Designing a nanobody against dynein light chain

A glutamate on a helix of dynein light chain marks this binding site, offering hydrogen bonds amid valines, alanines and lysines. The target comes from Opisthokonta, and the binder is a nanobody with binding loops CDR1, CDR2 and CDR3.

Target sequence: MSMQPVLKASDISPELKNDIFAISLKAVQEFSLEREIAGVVKKELDVKHGSTWHVIVGRSFGSYVTHEKGHFMYYYIGQLAFLVFKTA

Starting nanobody: EVQLAESGGGLVEPGGSLRLSCAASGRTSSIVRMGWGRQAPGKQRELVATITSLGFIFYVDSVKGRFTISRDNAKNTVYLQMNSLKPEDTAVYYCNALLSISDDEYEESWGQGTQVTVSS

This is the structural model for those sequences.
């Protein structure tokens, strides 16, 4: 049974949001280490949507970032927070 | 570096089937996407099917429903099952890998190619 993602903040199109959720759900099925989850999500997005994506995965972190318009999501899958955004 | 070894090409009648295989060796942990491209005589090479490390699949419209890409992660091998082959599918088929190079750089690697000929 997979955990449903919970969106907390975003500047994102519906199509890209759906892609990011799908990639993240597969990543947590395949990997347990936060660094590995972040790495594979970033790489999948670079491949499909072009460089350059940045991904932070963890249970507790602060963040302050600048992102390309329409390319920002902050969400949870279970207790794991995801910060995903694109630059340049 | 990765090395890509293709097999499975040949001559087949229209409506027939072939299965291509590509085994990757070397620095395979850098591979983020594998797949198949093809180049018909007088045409540019085009990617026809890809599968990412998480299993997301892409097909060009001309092969959807007829070709199936699959992957054996334990063997670093991808397969292309080609059904309902048409003369238009005649081409050299190349295995393709996209590698993640350091600092967000990506590099393509191509195999040597295997001939597929669909002819009555």
């Amino acid at each position: 049974m997979s955990m449903q993602p919970v969106l907390k903040a975003s500047d994102i199109s519906p199509e890209l949001k759906n892609d990011i959720f799908a990639i993240s759900l597969k990543a947590v099925q395949e990997f347990s280490l936060e660094r590995e989850i972040a790495g594979v999500v970033k790489k999948e997005l670079d491949v499909k949507h072009g460089s350059t994506w940045h991904v932070i995965v963890g249970r507790s972190f602060g963040s302050y970032v600048t992102h390309e318009k329409g390319h920002f999501m902050y969400y949870y899958i279970g207790q794991l927070a995801f910060l995903v955004f694109k630059t340049a | 570096e990765v090395q890509l070894a293709e097999s499975g090409g040949g001559l087949v009648e229209p409506g027939g089937s072939l299965r291509l295989s590509c085994a990757a060796s070397g620095r395979t942990s850098s591979i983020v996407r594998m797949g198949w491209g093809r180049q018909a005589p007088g045409k540019q090479r085009e990617l026809v099917a890809t599968i990412t490390s998480l299993g997301f699949i892409f097909y060009v419209d001309s092969v959807k429903g007829r070709f199936t890409i699959s992957r054996d992660n334990a063997k670093n091998t991808v397969y292309l099952q080609m059904n309902s082959l048409k003369p238009e599918d005649t081409a050299v088929y190349y295995c393709n890998a996209l590698l993640s190079i350091s600092d967000d750089e990506y590099e393509e690697s191509w195999g040597q190619g295997t001939q597929v000929t669909v002819s009555s």

That glutamate is target E44. Numbering is sequential along each chain and follows no antibody scheme. All structures and binding effects here are computed, and none has been tested by experiment. Each mutant carries substitutions in the nanobody and is compared with the working design, the best so far, from which it is made.

Q: Binder L54, in CDR2, nestles against target K26, A27, E30, V40 and E44, and its backbone hydrogen-bonds to E44. Can L54D be regarded as beneficial for engaging the target?

A: No, it is predicted to be highly detrimental, and the starting design stays. No reliable binding pose emerges. Aspartate probably gives up nonpolar packing while bringing negative charge close to target E30 and E44.

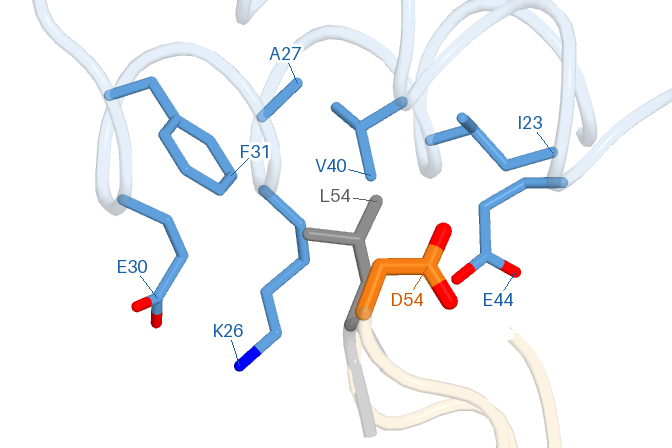
L54D laid onto the earlier pose, with the old side chain gray, the new one orange and target residues, including E30, V40 and E44, blue. Throughout, dashed lines are the polar contacts of just the one model drawn; the text goes by what most predictions agree on, which may be fewer bonds.

Q: Binder F56, in CDR2, rests on target A22, I23 and K26, while binder S100, in CDR3, touches target K43. What verdict would you give F56H/S100T?

A: Very unfavourable; predicted binding goes far down, and the pair is dropped. The nanobody's placement becomes uncertain. Polar histidine may suit the patch less well than phenylalanine, but this mutant cannot separate the substitutions.

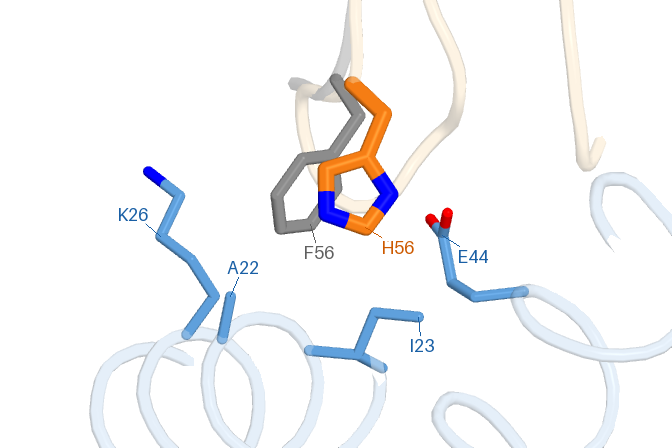
F56H on the earlier pose, beside target A22, I23, K26 and E44.

Q: Binder T52, in CDR2, touches and hydrogen-bonds to target E44, which also borders binder L54. Any binding penalty from T52Q/L54W?

A: Yes, a large predicted penalty, so neither is kept. There is no dependable complex to inspect. Both side chains grow, which may crowd the loop off E44.

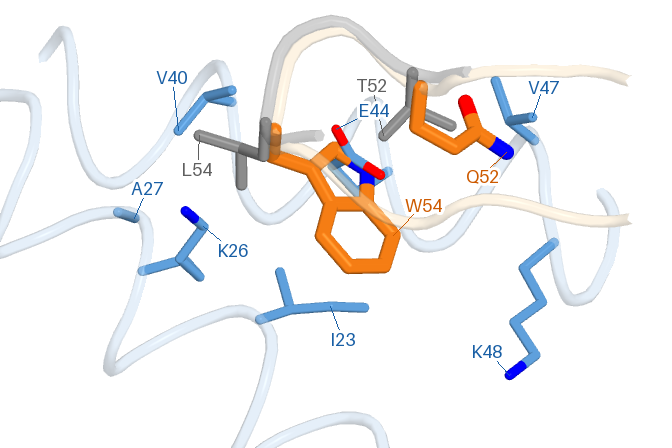
T52Q/L54W overlaid on the earlier pose, near target K26, A27, V40 and E44.

Q: Can T52D/L54I, replacing the same binder residues that contact target E44, be regarded as beneficial?

A: No, it is computed to be strongly detrimental and is discarded, with no credible pose. Aspartate could repel E44, and isoleucine, though as nonpolar as leucine, branches nearer the backbone and may fit differently. Either could be responsible.

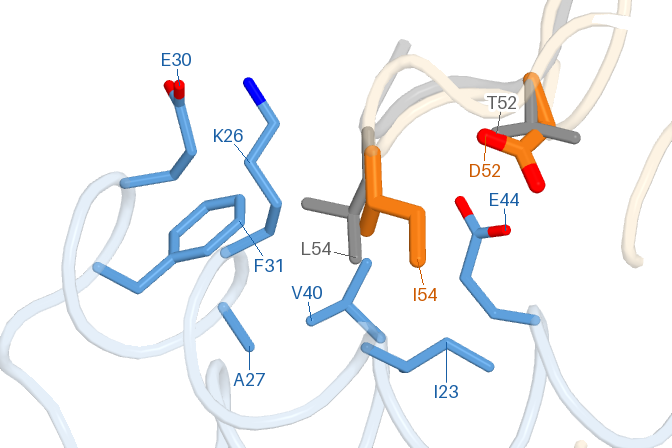
T52D/L54I on the earlier pose, with target A27, E30, V40 and E44.

Q: Binder L98, in CDR3, lies against target V47, and binder T52 bonds to target E44. What verdict would you give T52E/L98W?

A: Unfavourable; modelled binding falls steeply, and the working design stands. The new contacts cannot be read reliably. Like charges meeting at E44 and excess bulk at V47 are both plausible causes.

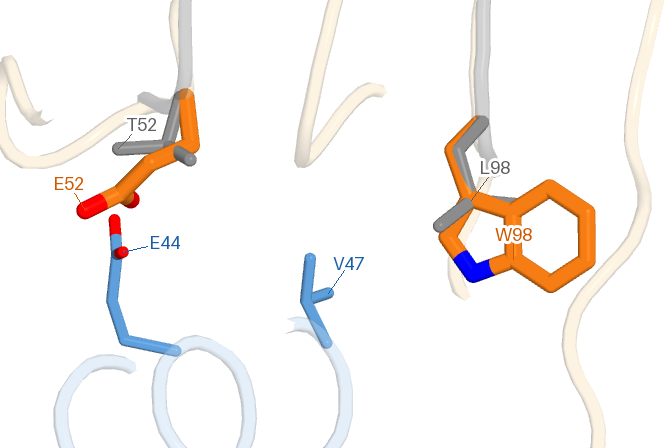
T52E/L98W laid onto the earlier pose, next to target E44 and V47.

Q: Binder F58, in CDR2, makes no lasting contact with the target. Any binding penalty from F58K?

A: None; it is a predicted bonus, and F58K joins the working design. Lysine makes no lasting contact either, so contacts do not explain the gain. Longer-range attraction to the site's acidic residues is one possibility.

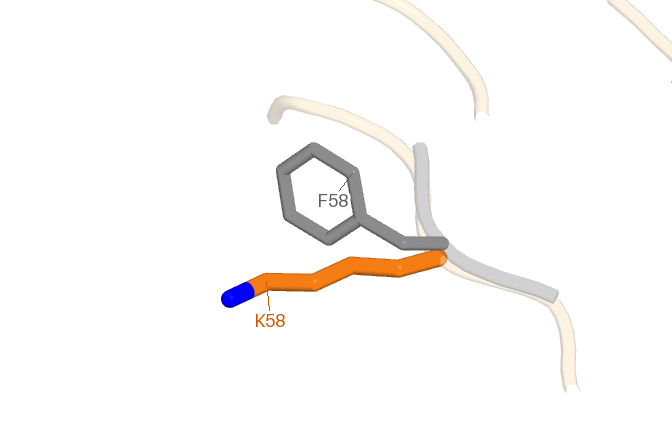
F58K, with no target residue near enough to be drawn.

Q: Binder L54 still sits among target K26, A27, E30 and V40, with its backbone bonded to target E44. Can L54P be regarded as beneficial?

A: No, it is expected to be severely detrimental and is not kept. No trustworthy pose results. Proline lacks a backbone NH and restricts loop shape, so it probably sacrifices the hydrogen bond along with leucine's packing.

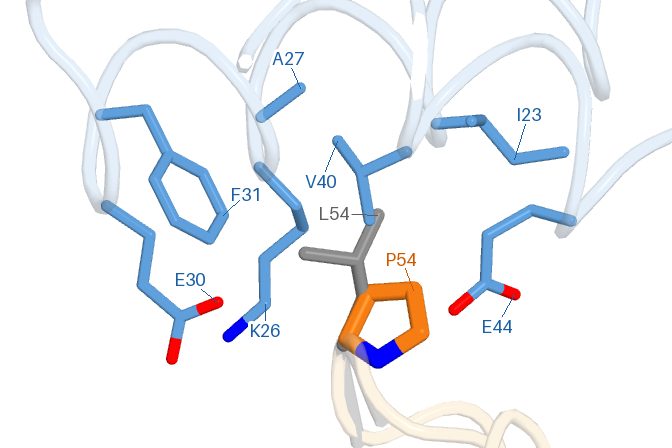
L54P on the earlier pose, among target K26, A27, E30, V40 and E44.

Q: In the working design, binder S53 of CDR2 hydrogen-bonds to target E44, and binder L98 meets target V47. What verdict would you give S53D/L98H?

A: Unfavourable; predicted binding drops sharply, and the pair is set aside. The binding geometry is uncertain. An acid facing E44 and a polar ring facing V47 both look mismatched, though their separate costs are unknown.

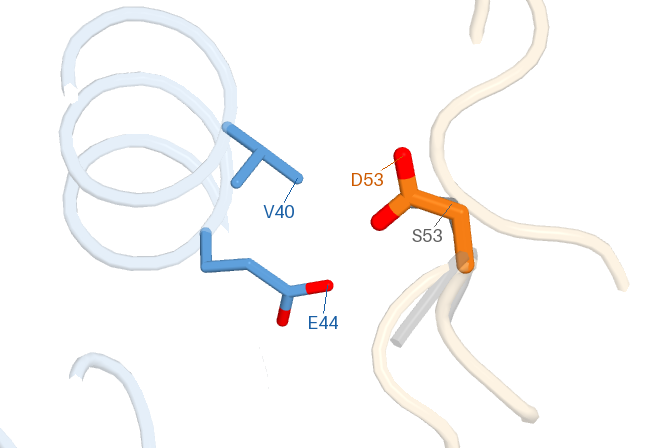
S53D overlaid on the earlier pose, near target V40 and E44.

Q: Any binding penalty from L98R alone, which replaces the binder leucine resting on target V47?

A: Yes, a heavy one in the prediction, so L98 stays. Arginine only grazes V47. A long, charged side chain seems a poor replacement for leucine against this nonpolar surface.

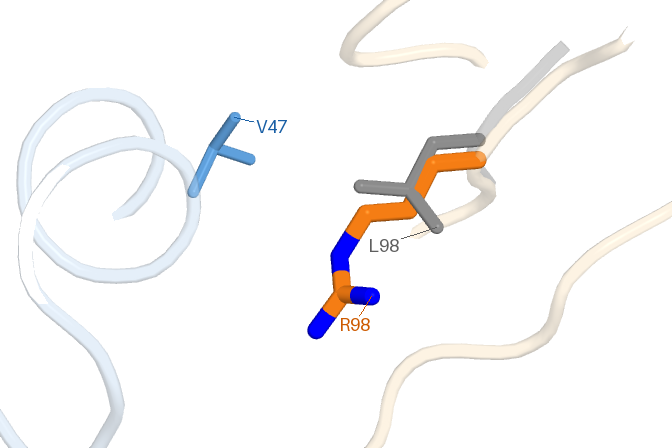
L98R beside target V47.

Q: Binder Y106, in CDR3, leans on target D46 and hydrogen-bonds to it. Can Y106N be regarded as beneficial?

A: No, it is predicted to be very detrimental, and tyrosine is retained. Asparagine holds no consistent contact with the target. It can donate hydrogen bonds, but is probably too short to reach D46, and it lacks the ring's broad surface.

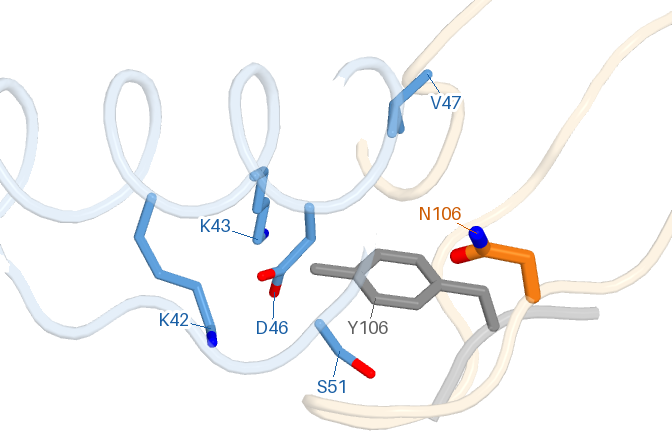
Y106N with target K42, K43, D46, V47 and S51.

Q: Binder S30, in CDR1, has no stable target contact, while binder S53 hydrogen-bonds to target E44. What verdict would you give S30G/S53L?

A: Favourable; predicted binding goes up, and both join F58K in the working design. Binder L53 presses against target V40 and bonds to E44 through its backbone, while binder G30 makes no regular contact. Binder T52 and S100 lose their packing against target E44 and K43, respectively. The new nonpolar contact is a plausible source of the gain, but glycine's flexibility could contribute, and neither substitution is tested alone.

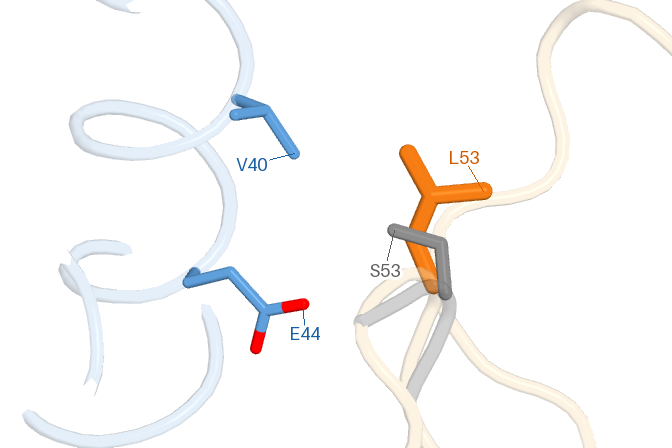
S53L beside target V40 and E44.

Q: Binder F56 still covers target A22, I23 and K26. Any binding penalty from F56H by itself?

A: Yes, a large computed penalty, and F56 remains. Histidine leaves that patch and merely brushes target E44 and K48, while binder S100 regains contact with target K43. The patch appears to need a hydrophobic partner, which may also explain the F56H/S100T result.

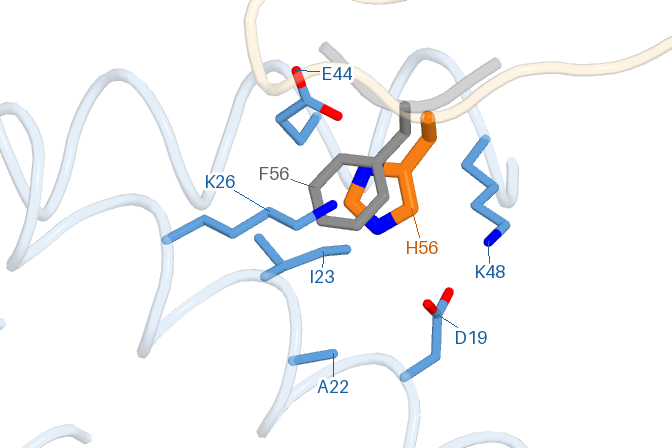
F56H with target A22, I23, K26, E44 and K48.

Q: Binder R33, in CDR1, lies against target V47 in the working design. Can R33I be regarded as beneficial?

A: No, it is modelled as highly detrimental, so R33 is kept. Isoleucine still touches V47, and binder T52, L54 and S100 even gain packing on target E44, I23 and K43, respectively. However, a salt bridge between binder framework residue K75 and target E30 disappears. The nanobody may shift in a way that the extra packing cannot repay.

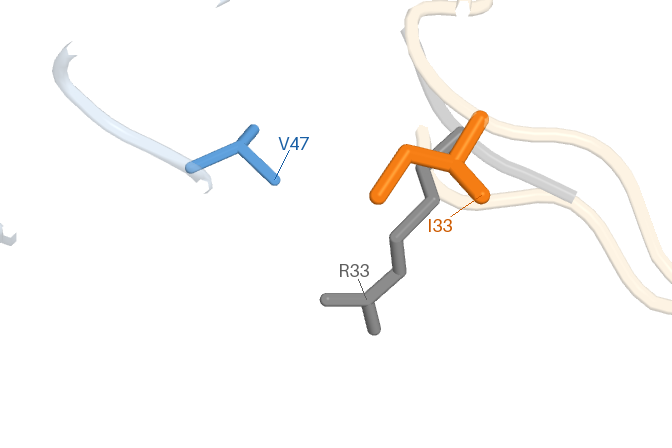
R33I next to target V47.

Q: Binder S100 now only skims target K43. What verdict would you give S100A?

A: Neutral; predicted binding is about flat, and the working design keeps serine. Alanine has no persistent target contact, and the serine hydroxyl seems to contribute little.

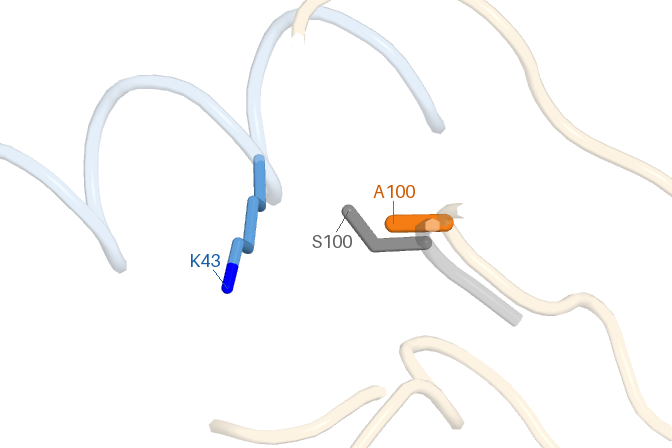
S100A near target K43.

Q: Binder T52 retains its hydrogen bond to target E44. Any binding penalty from T52L?

A: Yes, a predicted penalty, though milder than the earlier losses, and T52 stays. Leucine contacts target E44 and V47, but the hydrogen bond is gone, as is the salt bridge from binder K75 to target E30. The added packing apparently fails to replace those polar interactions.

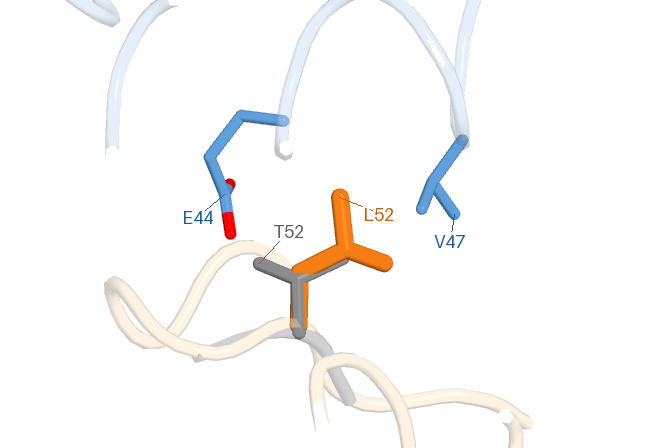
T52L with target E44 and V47.

Q: Binder Y106 still touches target D46 and hydrogen-bonds to it. Can Y106E be regarded as beneficial?

A: No, it is predicted to be strongly detrimental and is rejected. Glutamate makes only glancing contact with target D46 and V47. As with asparagine, losing tyrosine's ring and hydrogen bond is the likely cost, perhaps compounded here by repulsion from D46.

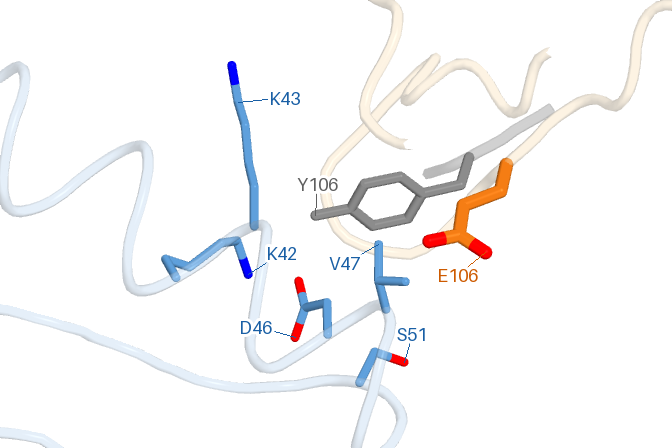
Y106E among target K42, K43, D46, V47 and S51.

The best design overall is S30G/S53L/F58K. It is predicted to bind far better than the starting nanobody, with moderate confidence in its modelled interface.

Final sequence: EVQLAESGGGLVEPGGSLRLSCAASGRTSGIVRMGWGRQAPGKQRELVATITLLGFIKYVDSVKGRFTISRDNAKNTVYLQMNSLKPEDTAVYYCNALLSISDDEYEESWGQGTQVTVSS

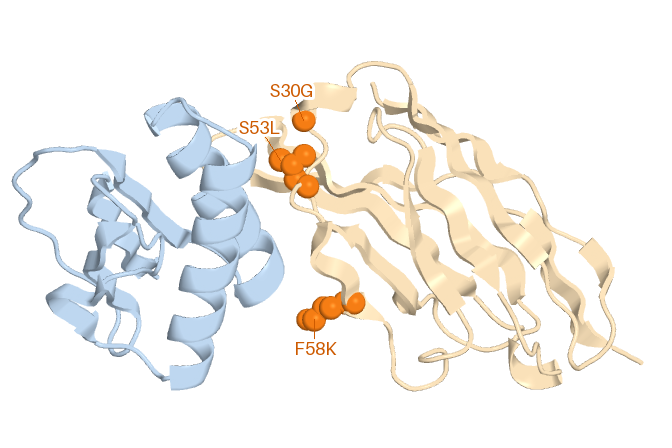
The final complex, with the target pale blue, the binder pale orange and the side chains that differ from the start as orange spheres.

The predictions favour a binder that gives target E44 hydrogen bonds and covers the neighbouring surface with nonpolar side chains. CDR2 does much of this work. Binder T52 and the backbone at 53 and 54 bond to E44, binder L53 meets target V40, binder L54 fits among target K26, A27, E30 and V40, and binder F56 covers target A22, I23 and K26.

Beyond that loop, the favoured design places binder V32, R33 and L98 against target V47, pairs binder Y106 with target D46, and bridges binder K75 to target E30. Lysine is preferred over phenylalanine at binder position 58 despite lacking a steady contact, and binder position 100 accepts serine or alanine.

The predictions argue against acidic side chains facing target E44 or D46, proline at binder position 54, and polar replacements for binder F56 or L98. They also disfavour enlarging binder L54 or L98 to tryptophan, although that evidence comes only from paired substitutions. Added hydrophobic contact looks useful where the polar links survive, as at binder position 53, and costly where they break, as with T52L and R33I.